Editing a nanobody against an adenylate cyclase

The target is a class IV adenylate cyclase from Candidatus Methanosuratincola, or possibly one domain of it.

Target sequence: MGCEVEMKAPVEDADIIEGRIREMGGEFLGEKVQEDFYLSHPCRDLRGADEALRLRREGERWMVTFKGARKKGNLKIREELEFAVGDGAVALEVFGRLGFAVGAKVFKIRREYSIIGATIAVDRVEKLGGFVEIEAPKEGDEEERSALVEKVAALIGVEKGLFTTSSYVELLESRSSLSMDSI

The binder is a 126-residue nanobody, numbered sequentially along its chain rather than by an antibody scheme.

Starting binder: QVQLQESGGGLVQAGGSLRLSCAASERIDSFLSMGWFRQGPGKEREFAAAIFLVLDSTYYADSVKGRFTISRDNDKNTVYLQMNSLKPDDTAVYYCAAGRKEPKSIRYKESDFDYWGQGTQVTVSS

The predicted pose of the binder on its target:
Amino acid sequence: MGCEVEMKAPVEDADIIEGRIREMGGEFLGEKVQEDFYLSHPCRDLRGADEALRLRREGERWMVTFKGARKKGNLKIREELEFAVGDGAVALEVFGRLGFAVGAKVFKIRREYSIIGATIAVDRVEKLGGFVEIEAPKEGDEEERSALVEKVAALIGVEKGLFTTSSYVELLESRSSLSMDSI
Amino acid sequence: QVQLQESGGGLVQAGGSLRLSCAASERIDSFLSMGWFRQGPGKEREFAAAIFLVLDSTYYADSVKGRFTISRDNDKNTVYLQMNSLKPDDTAVYYCAAGRKEPKSIRYKESDFDYWGQGTQVTVSS
Repeated sequence: MGCEVEMKAPVEDADIIEGRIREMGGEFLGEKVQEDFYLSHPCRDLRGADEALRLRREGERWMVTFKGARKKGNLKIREELEFAVGDGAVALEVFGRLGFAVGAKVFKIRREYSIIGATIAVDRVEKLGGFVEIEAPKEGDEEERSALVEKVAALIGVEKGLFTTSSYVELLESRSSLSMDSI
Repeated sequence: QVQLQESGGGLVQAGGSLRLSCAASERIDSFLSMGWFRQGPGKEREFAAAIFLVLDSTYYADSVKGRFTISRDNDKNTVYLQMNSLKPDDTAVYYCAAGRKEPKSIRYKESDFDYWGQGTQVTVSS
């Protein structure tokens, strides 16, 4: 039961950001295709409590993640509870029988890097474009972990003014609302 | 061959300050990390402080956090350890270390370092 400390920011050119990560000595960990299903429930207002329940598919792996309310600030700091499931379709059916529904889907290609225990994810998100996420290592106090995230961001050229705590779901919903309004 | 030479050790009263220096025989920006370890009487050598040079980020053992500050001067090929509010428990031989391999964690271990100095004695009296 740990506390996630991370930042997210949009990037104009994901390839340039990846080049900078390699220049600073970041080690490439691999590429993943992620399909995320965010669950909702009419009797448990997860969004209103600033919580999330996600079922993620990465190839043949399926993971269920609960995210607790965000701590206010420039960085995403929130509780995370996560476990694997053997059969994602059955997991979705179980959640469905309990009253959950799929509220939003996010599809992205993630390329991951590491440096001194921090993880840098360069995401190419369908319908949103490029983003970077930097997650602090689990070791250290919140101050050390936050400082490391900010230093990595600065070195790869991501200013603190670009940091967002919005989820991809929130960003997709904002974009869809604006599109529908302009028609 | 990389050589590291510590200096600045000595005897100081509790509550006092000392500044240790570690001069490297080559440019310190050729390393990924530099740091300080210490070995008290009858104890194993333990981590005290380190700097990850690419990020200019600093890390400290809990026992010295807030009292010790690691810094560097690239022009002098030197790393410093400013030690304030010294306690008798800080009595130890202090070793400078440098490494060219990427550490796996911000909690540095001896295995993260390739080169070591001879050590300098710091003694804190009550």

The site combines the target's hydrophobic Met24, Ile115, Ile116, Val152 and Leu155 with its acidic Glu139, Asp141 and Glu144 and its basic Lys151. The binder meets it with two loops, CDR2 and CDR3, and with framework Lys65. All structures and binding effects here come from computation, not measurement. Each step edits the parent, the best design so far, and is compared with it.

Q: Ser57 in the binder's CDR2 rests against the target's Lys151. What is the expected binding outcome of S57L?

A: Probably diminished binding, so the parent stays. Leucine reaches the target's Ala147 and Leu148 as well as Lys151, but the binder's Asp56 loses its backbone hydrogen bond to Lys151. The extra bulk may nudge the loop out of place.

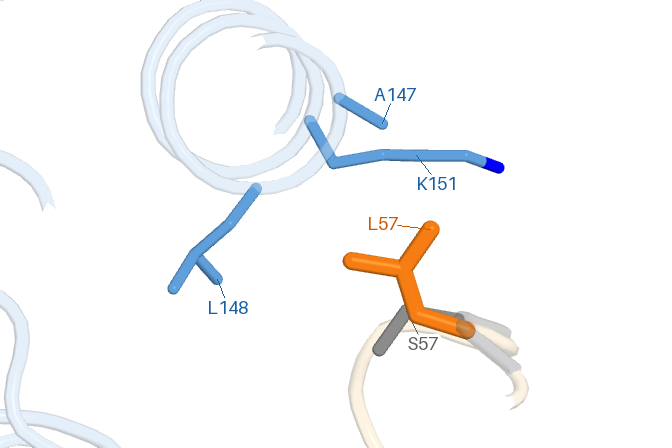
S57L beside target Ala147, Leu148 and Lys151, with the old side chain gray, the new one orange and the target's residues blue. Each close-up shows one of several predicted models, with close polar atoms joined by dashes; the description keeps to bonds found in a majority of the models.

Q: Take Ser57 again, together with CDR3's Lys104, which only grazes the target's Ile116 and Gly117. Briefly: S57V/K104T and predicted binding?

A: Impairs it severely, and both edits are dropped. No reliable bound structure emerges. Branched valine may crowd position 57, but its effect cannot be separated from threonine's.

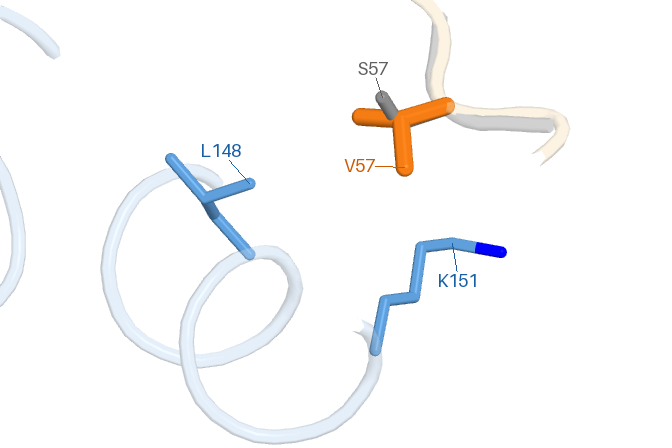
S57V laid onto the parent's pose, near target Leu148 and Lys151.

Q: Near Lys104 in CDR3, Ile106 lies against the target's Ile116 and Glu139. What happens to predicted affinity when K104M/I106S is introduced?

A: It falls steeply, and the parent stands. The binder cannot be placed with confidence. Serine gives up hydrophobic surface that may be needed against the target's Ile116, though losing the lysine could matter too.

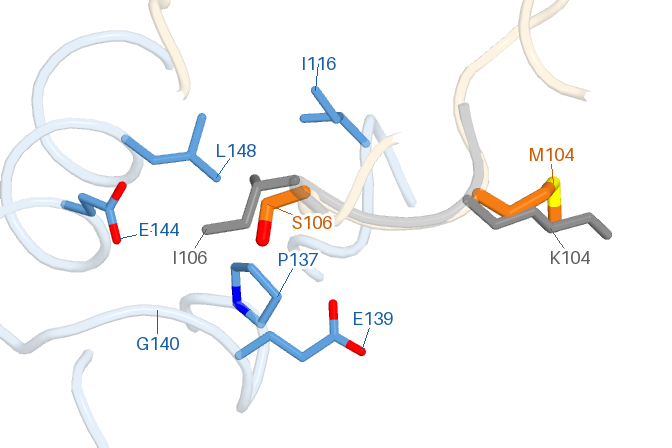
K104M/I106S laid onto the parent's pose, with target Ile116, Glu139, Glu144 and neighbors.

Q: CDR2's Phe52 covers the target's Ile115 and Ile116. CDR3's Glu102 touches that same Ile115 and hydrogen-bonds to the Ile116 backbone. How would you rate F52Y/E102Q for predicted binding?

A: Beneficial, most likely, and this becomes the parent. Both residues keep their contacts, while Tyr52 adds a hydrogen bond to the backbone of target Met24 and Gln102 adds one to that of Gly25. The binder's Ile106 also reaches target Glu144. Each edit supplies a hydrogen-bond donor with little change of shape, which plausibly suits exposed backbone carbonyls. Neither can claim the gain alone.

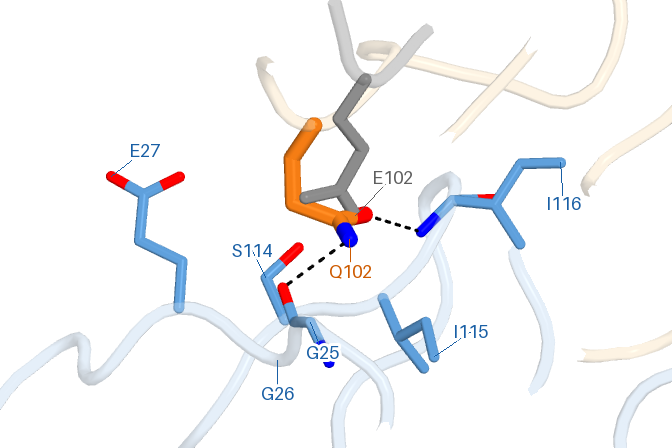
E102Q among target Gly25, Glu27, Ile115, Ile116 and neighbors.

Q: CDR2's Asp56 makes a backbone hydrogen bond to the target's Lys151. Is predicted binding better after D56W, or not?

A: It is worse, and the edit is discarded. Tryptophan hardly meets Lys151, and the binder's Tyr52 loses its bond to target Met24. The large ring seems to unsettle the loop without finding a surface of its own.

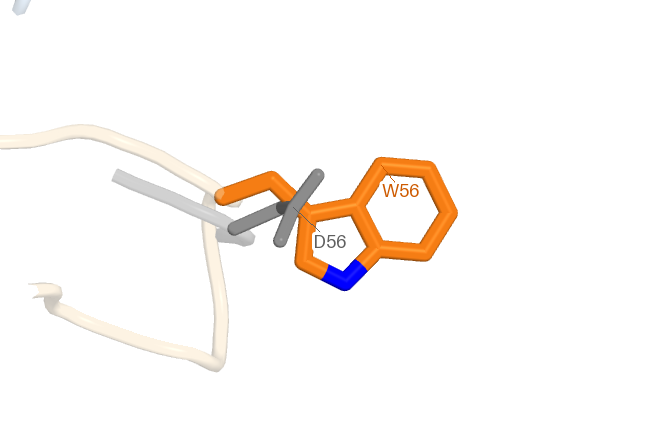
D56W, with no target residue close enough to be drawn.

Q: The binder's Gln102 bonds to the backbone of target Gly25 and Ile116 and leans on Ile115. What is the expected outcome of Q102S?

A: Probably diminished binding, so glutamine stays. Serine appears too short to make those bonds, and the binder's Ile106 leaves target Glu144. New contacts, from binder Leu32 to target Gly25 and a salt bridge from binder Lys104 to target Glu27, do not compensate.

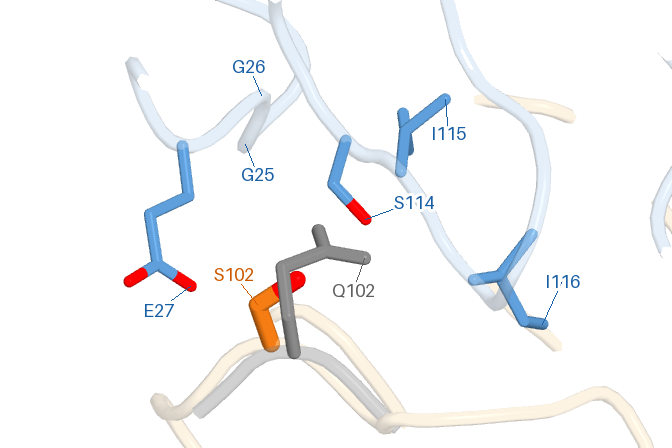
Q102S among target Gly25, Ser114, Ile115, Ile116 and neighbors.

Q: In CDR2, Tyr52 bonds to the target's Met24 and covers Ile115 and Ile116, while Tyr59 also rests on Ile116. Briefly: Y52W/Y59F and predicted binding?

A: Impairs it greatly, leaving no dependable pose, and the parent stays. Both hydroxyls are gone, and tryptophan may fit poorly where tyrosine sat, but the pair does not reveal which matters.

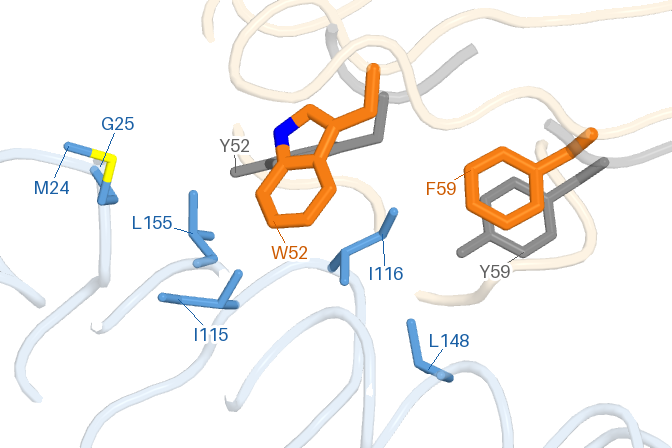
Y52W/Y59F with target Met24, Ile115, Ile116 and neighbors.

Q: The binder's Tyr52 and Gln102 together hold the target's backbone at Met24, Gly25 and Ile116. What happens to modelled affinity with Y52W/Q102I?

A: It falls sharply, and neither edit is kept. No convincing complex forms. Isoleucine's side chain cannot hydrogen-bond and tryptophan lacks the hydroxyl, so the backbone anchors are probably lost.

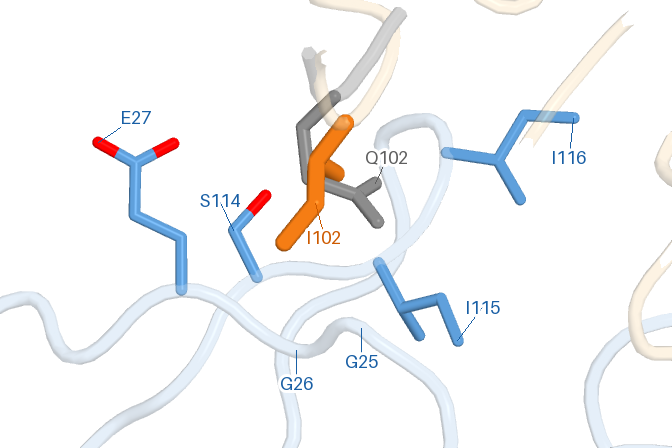
Q102I laid onto the parent's pose, near target Gly25, Ile115 and Ile116.

Q: The binder's Tyr59 rests on target Ile116, which CDR3's Tyr108 now only brushes. How would you rate Y59L/Y108F for predicted binding?

A: Very harmful, most likely, so the parent remains. The binder has no trustworthy placement. Position 59 may need a flat ring, though the hydroxyl at 108 could also help shape the binder.

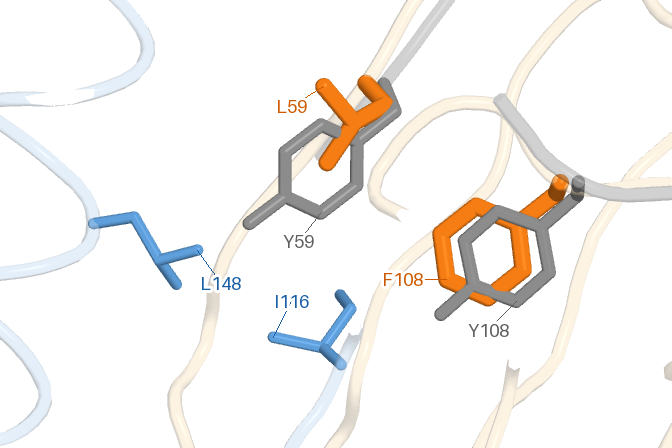
Y59L/Y108F with target Ile116 and Leu148.

Q: CDR3's Pro103 also sits against the target's Ile116. Is predicted binding better after P103L, or not?

A: It is far worse, with no credible pose, and proline stays. Leucine is hydrophobic too, so the likely loss is proline's compact ring and its restraint on the loop's backbone.

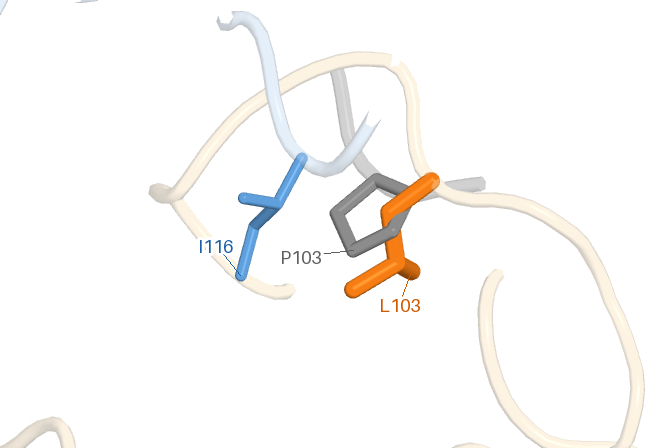
P103L beside target Ile116.

Q: CDR2's Thr58 has no steady contact with the target. What is the expected outcome of T58S?

A: Probably improved binding, and this is the new parent. Serine makes no steady contact either, although the binder's Gln102 now touches target Glu27. The contacts do not really explain the gain.

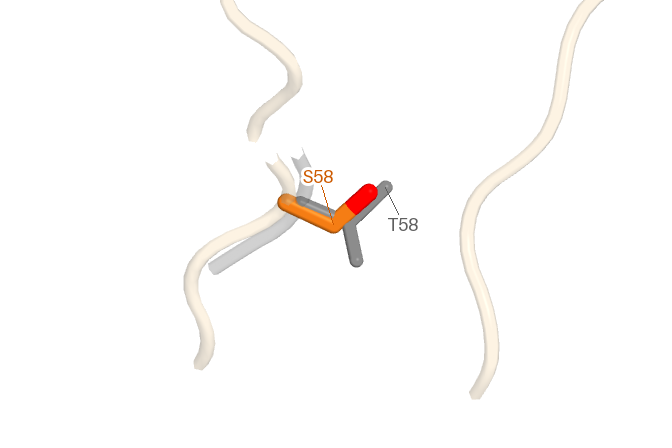
T58S, with no target residue near enough to be drawn.

Q: The binder's Asp56 has its backbone bond to target Lys151, and CDR3's Ser105 hydrogen-bonds to target Glu139. Briefly: D56N/S105D and predicted binding?

A: Little effect, so the parent is retained. Asn56 scarcely touches Lys151, but the binder's Leu55 takes over the backbone bond. Asp105 lies against Glu139, bringing like charges together. That should cost something, so either the penalty is small or the other edit offsets it.

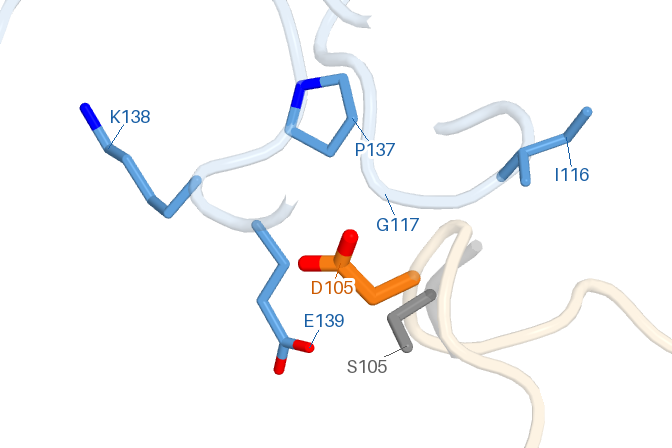
S105D with target Ile116, Lys138, Glu139 and neighbors.

Q: The binder's Tyr59 lies on target Ile116, and its Lys104 skims Ile116 and Gly117. What happens to predicted affinity with Y59R/K104R?

A: It drops a long way, and both edits are set aside. No pose is convincing. Trading an aromatic ring for a charge beside an isoleucine is a plausible cause, but the edit at 104 cannot be cleared.

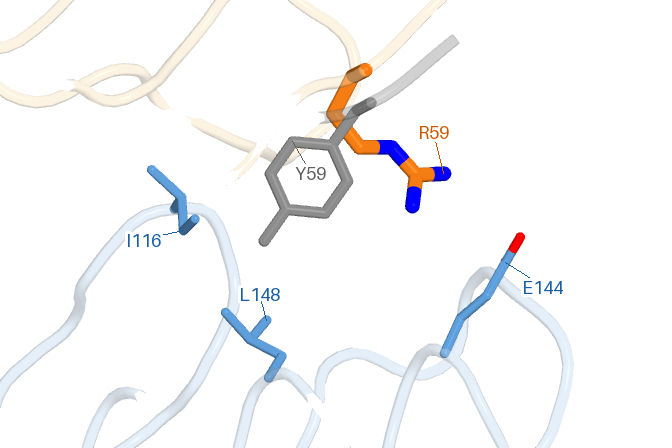
Y59R with target Ile116, Glu144 and Leu148.

Q: The binder's Ile106 touches target Ile116, Glu139 and Glu144. How would you rate I106Y for predicted binding?

A: Harmful, most likely, and it is not kept. Tyrosine spreads over the target's Ile116, Pro137, Gly140, Glu144 and Leu148 and bonds to the backbone of Glu139 and Gly140. Yet the binder's Leu55 slips off target Val152. The ring may make room for itself at the expense of the fit elsewhere.

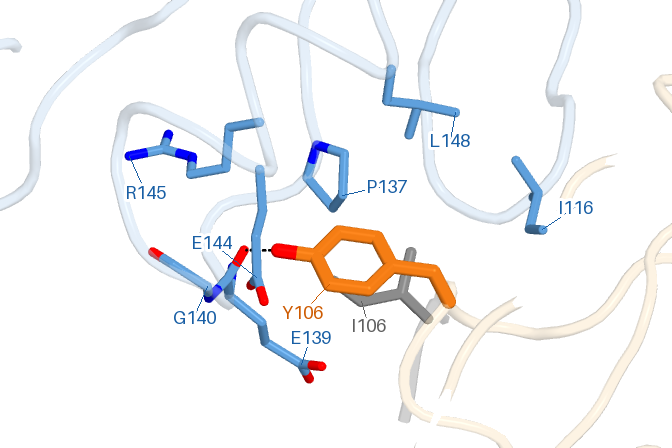
I106Y among target Ile116, Pro137, Glu139, Gly140, Glu144 and Leu148.

Q: Consider that same Ile106 with the binder's Tyr52, which links target Met24, Ile115 and Ile116. Is predicted binding better after Y52I/I106Y, or not?

A: It is much worse, with no reliable complex, and the parent holds. Since I106Y alone keeps a pose, removing the ring and hydroxyl at 52 probably does the further damage.

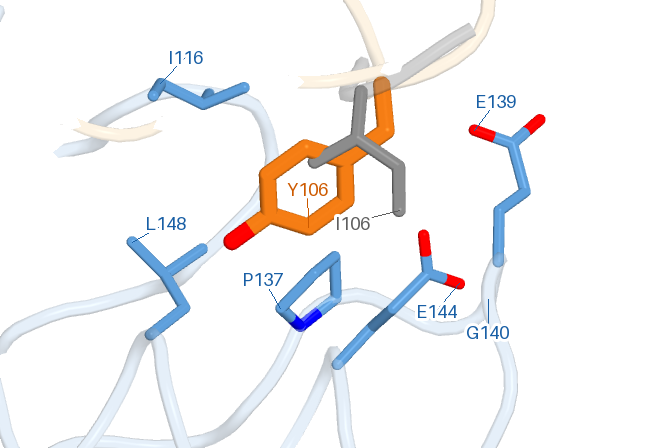
I106Y laid onto the parent's pose, near target Ile116, Glu139 and Glu144.

Q: The binder's Tyr59 rests on target Ile116, while CDR3's Arg107 touches target Glu139 and forms a salt bridge with Glu144. What is the expected outcome of Y59F/R107W?

A: Probably diminished binding, so the parent stays. Phe59 preserves its contact and Trp107 still touches Glu139, but the salt bridge goes, as does the bond from binder Ser105 to Glu139. Losing a positive charge at this acidic patch is the likelier cause.

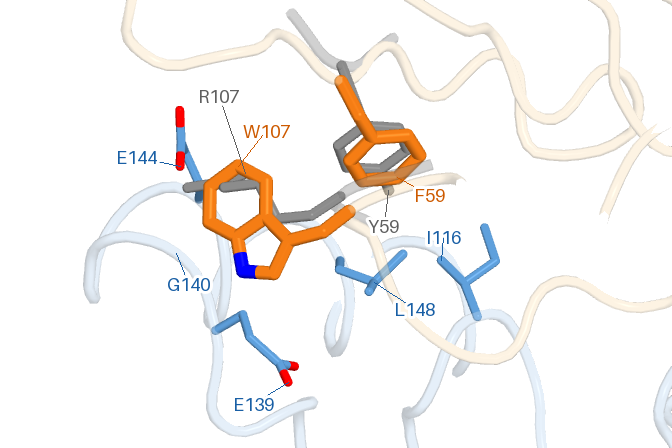
Y59F/R107W with target Ile116, Glu139, Glu144 and neighbors.

Q: CDR2's Val54 lies against target Met24, and the binder's Ile106 against target Ile116, Glu139 and Glu144. Briefly: V54S/I106V and predicted binding?

A: Improves it, and this becomes the parent. Ser54 still touches Met24 and adds a hydrogen bond to its backbone, while Val106 keeps only Ile116. The binder's Leu55 gains a backbone bond to target Lys151, and its Ser105 settles against Glu139 as Arg107 withdraws from it. The new bond, a less crowded position 106, or both may be responsible.

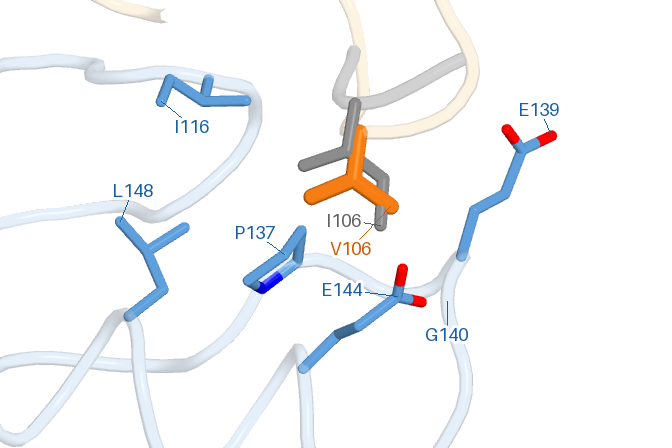
I106V with target Ile116, Glu139, Glu144 and neighbors.

Q: In this parent, the binder's Ser57 just brushes target Ile116. What happens to predicted affinity with S57N?

A: It falls heavily, and serine stays. Asparagine touches and hydrogen-bonds to target Lys151, and binder Gln102 reaches target Ser114. But the binder's Tyr52 and Ser54 both lose their bonds to the Met24 backbone, and Ser54 loses its packing there too. As with leucine, a larger residue here seems to displace CDR2.

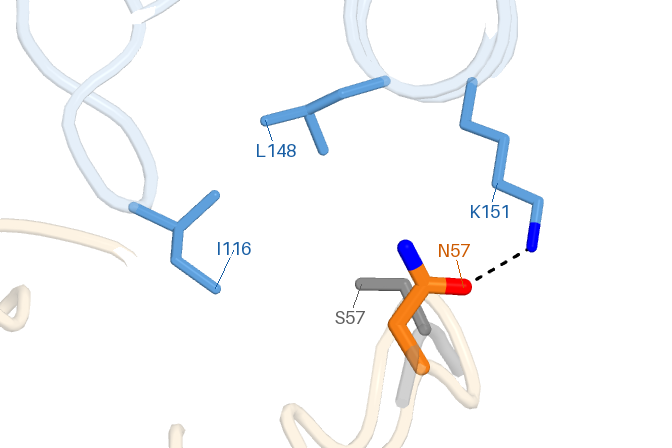
S57N with target Ile116, Leu148 and Lys151.

The best design overall therefore carries F52Y/V54S/T58S/E102Q/I106V. It is predicted to bind far better than the start, with moderate confidence in the modelled interface.

Final binder: QVQLQESGGGLVQAGGSLRLSCAASERIDSFLSMGWFRQGPGKEREFAAAIYLSLDSSYYADSVKGRFTISRDNDKNTVYLQMNSLKPDDTAVYYCAAGRKQPKSVRYKESDFDYWGQGTQVTVSS

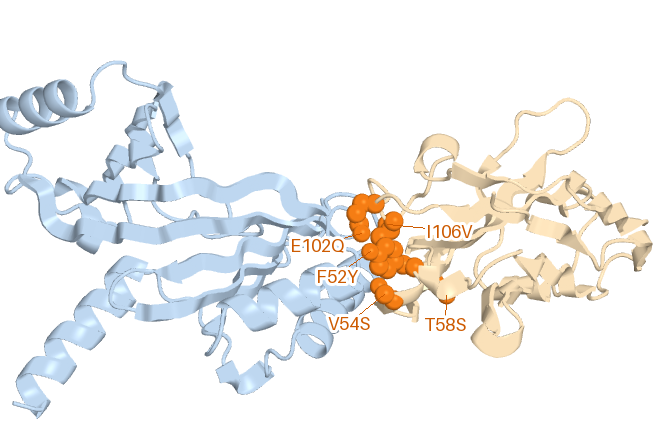
The final complex, with the target pale blue, the binder pale orange and the side chains that differ from the start as orange spheres.

What does this target want? The predictions favor hydrogen bonds to its backbone at Met24, Gly25 and Ile116, supplied by the binder's Tyr52, Ser54 and the long, neutral Gln102. They favor covering the target's Ile116 with aromatic rings at binder positions 52 and 59, proline at 103 and a modest hydrophobic residue such as valine at 106. The binder's Leu55 lies along target Met24, Lys151 and Leu155. At the acidic patch, the favored design pairs its Lys65 with Asp141 and Glu144, its Arg107 with Glu144 and its Ser105 with Glu139, though Leu55 and Lys65 are never varied.

The predictions also favor serine at binder positions 57 and 58. They argue against bulk at 56, 57 and 106, against shortening Gln102, and against replacing Tyr52 or Pro103. Above all, they disfavor extra contacts that cost the existing hydrogen bonds around the target's Met24.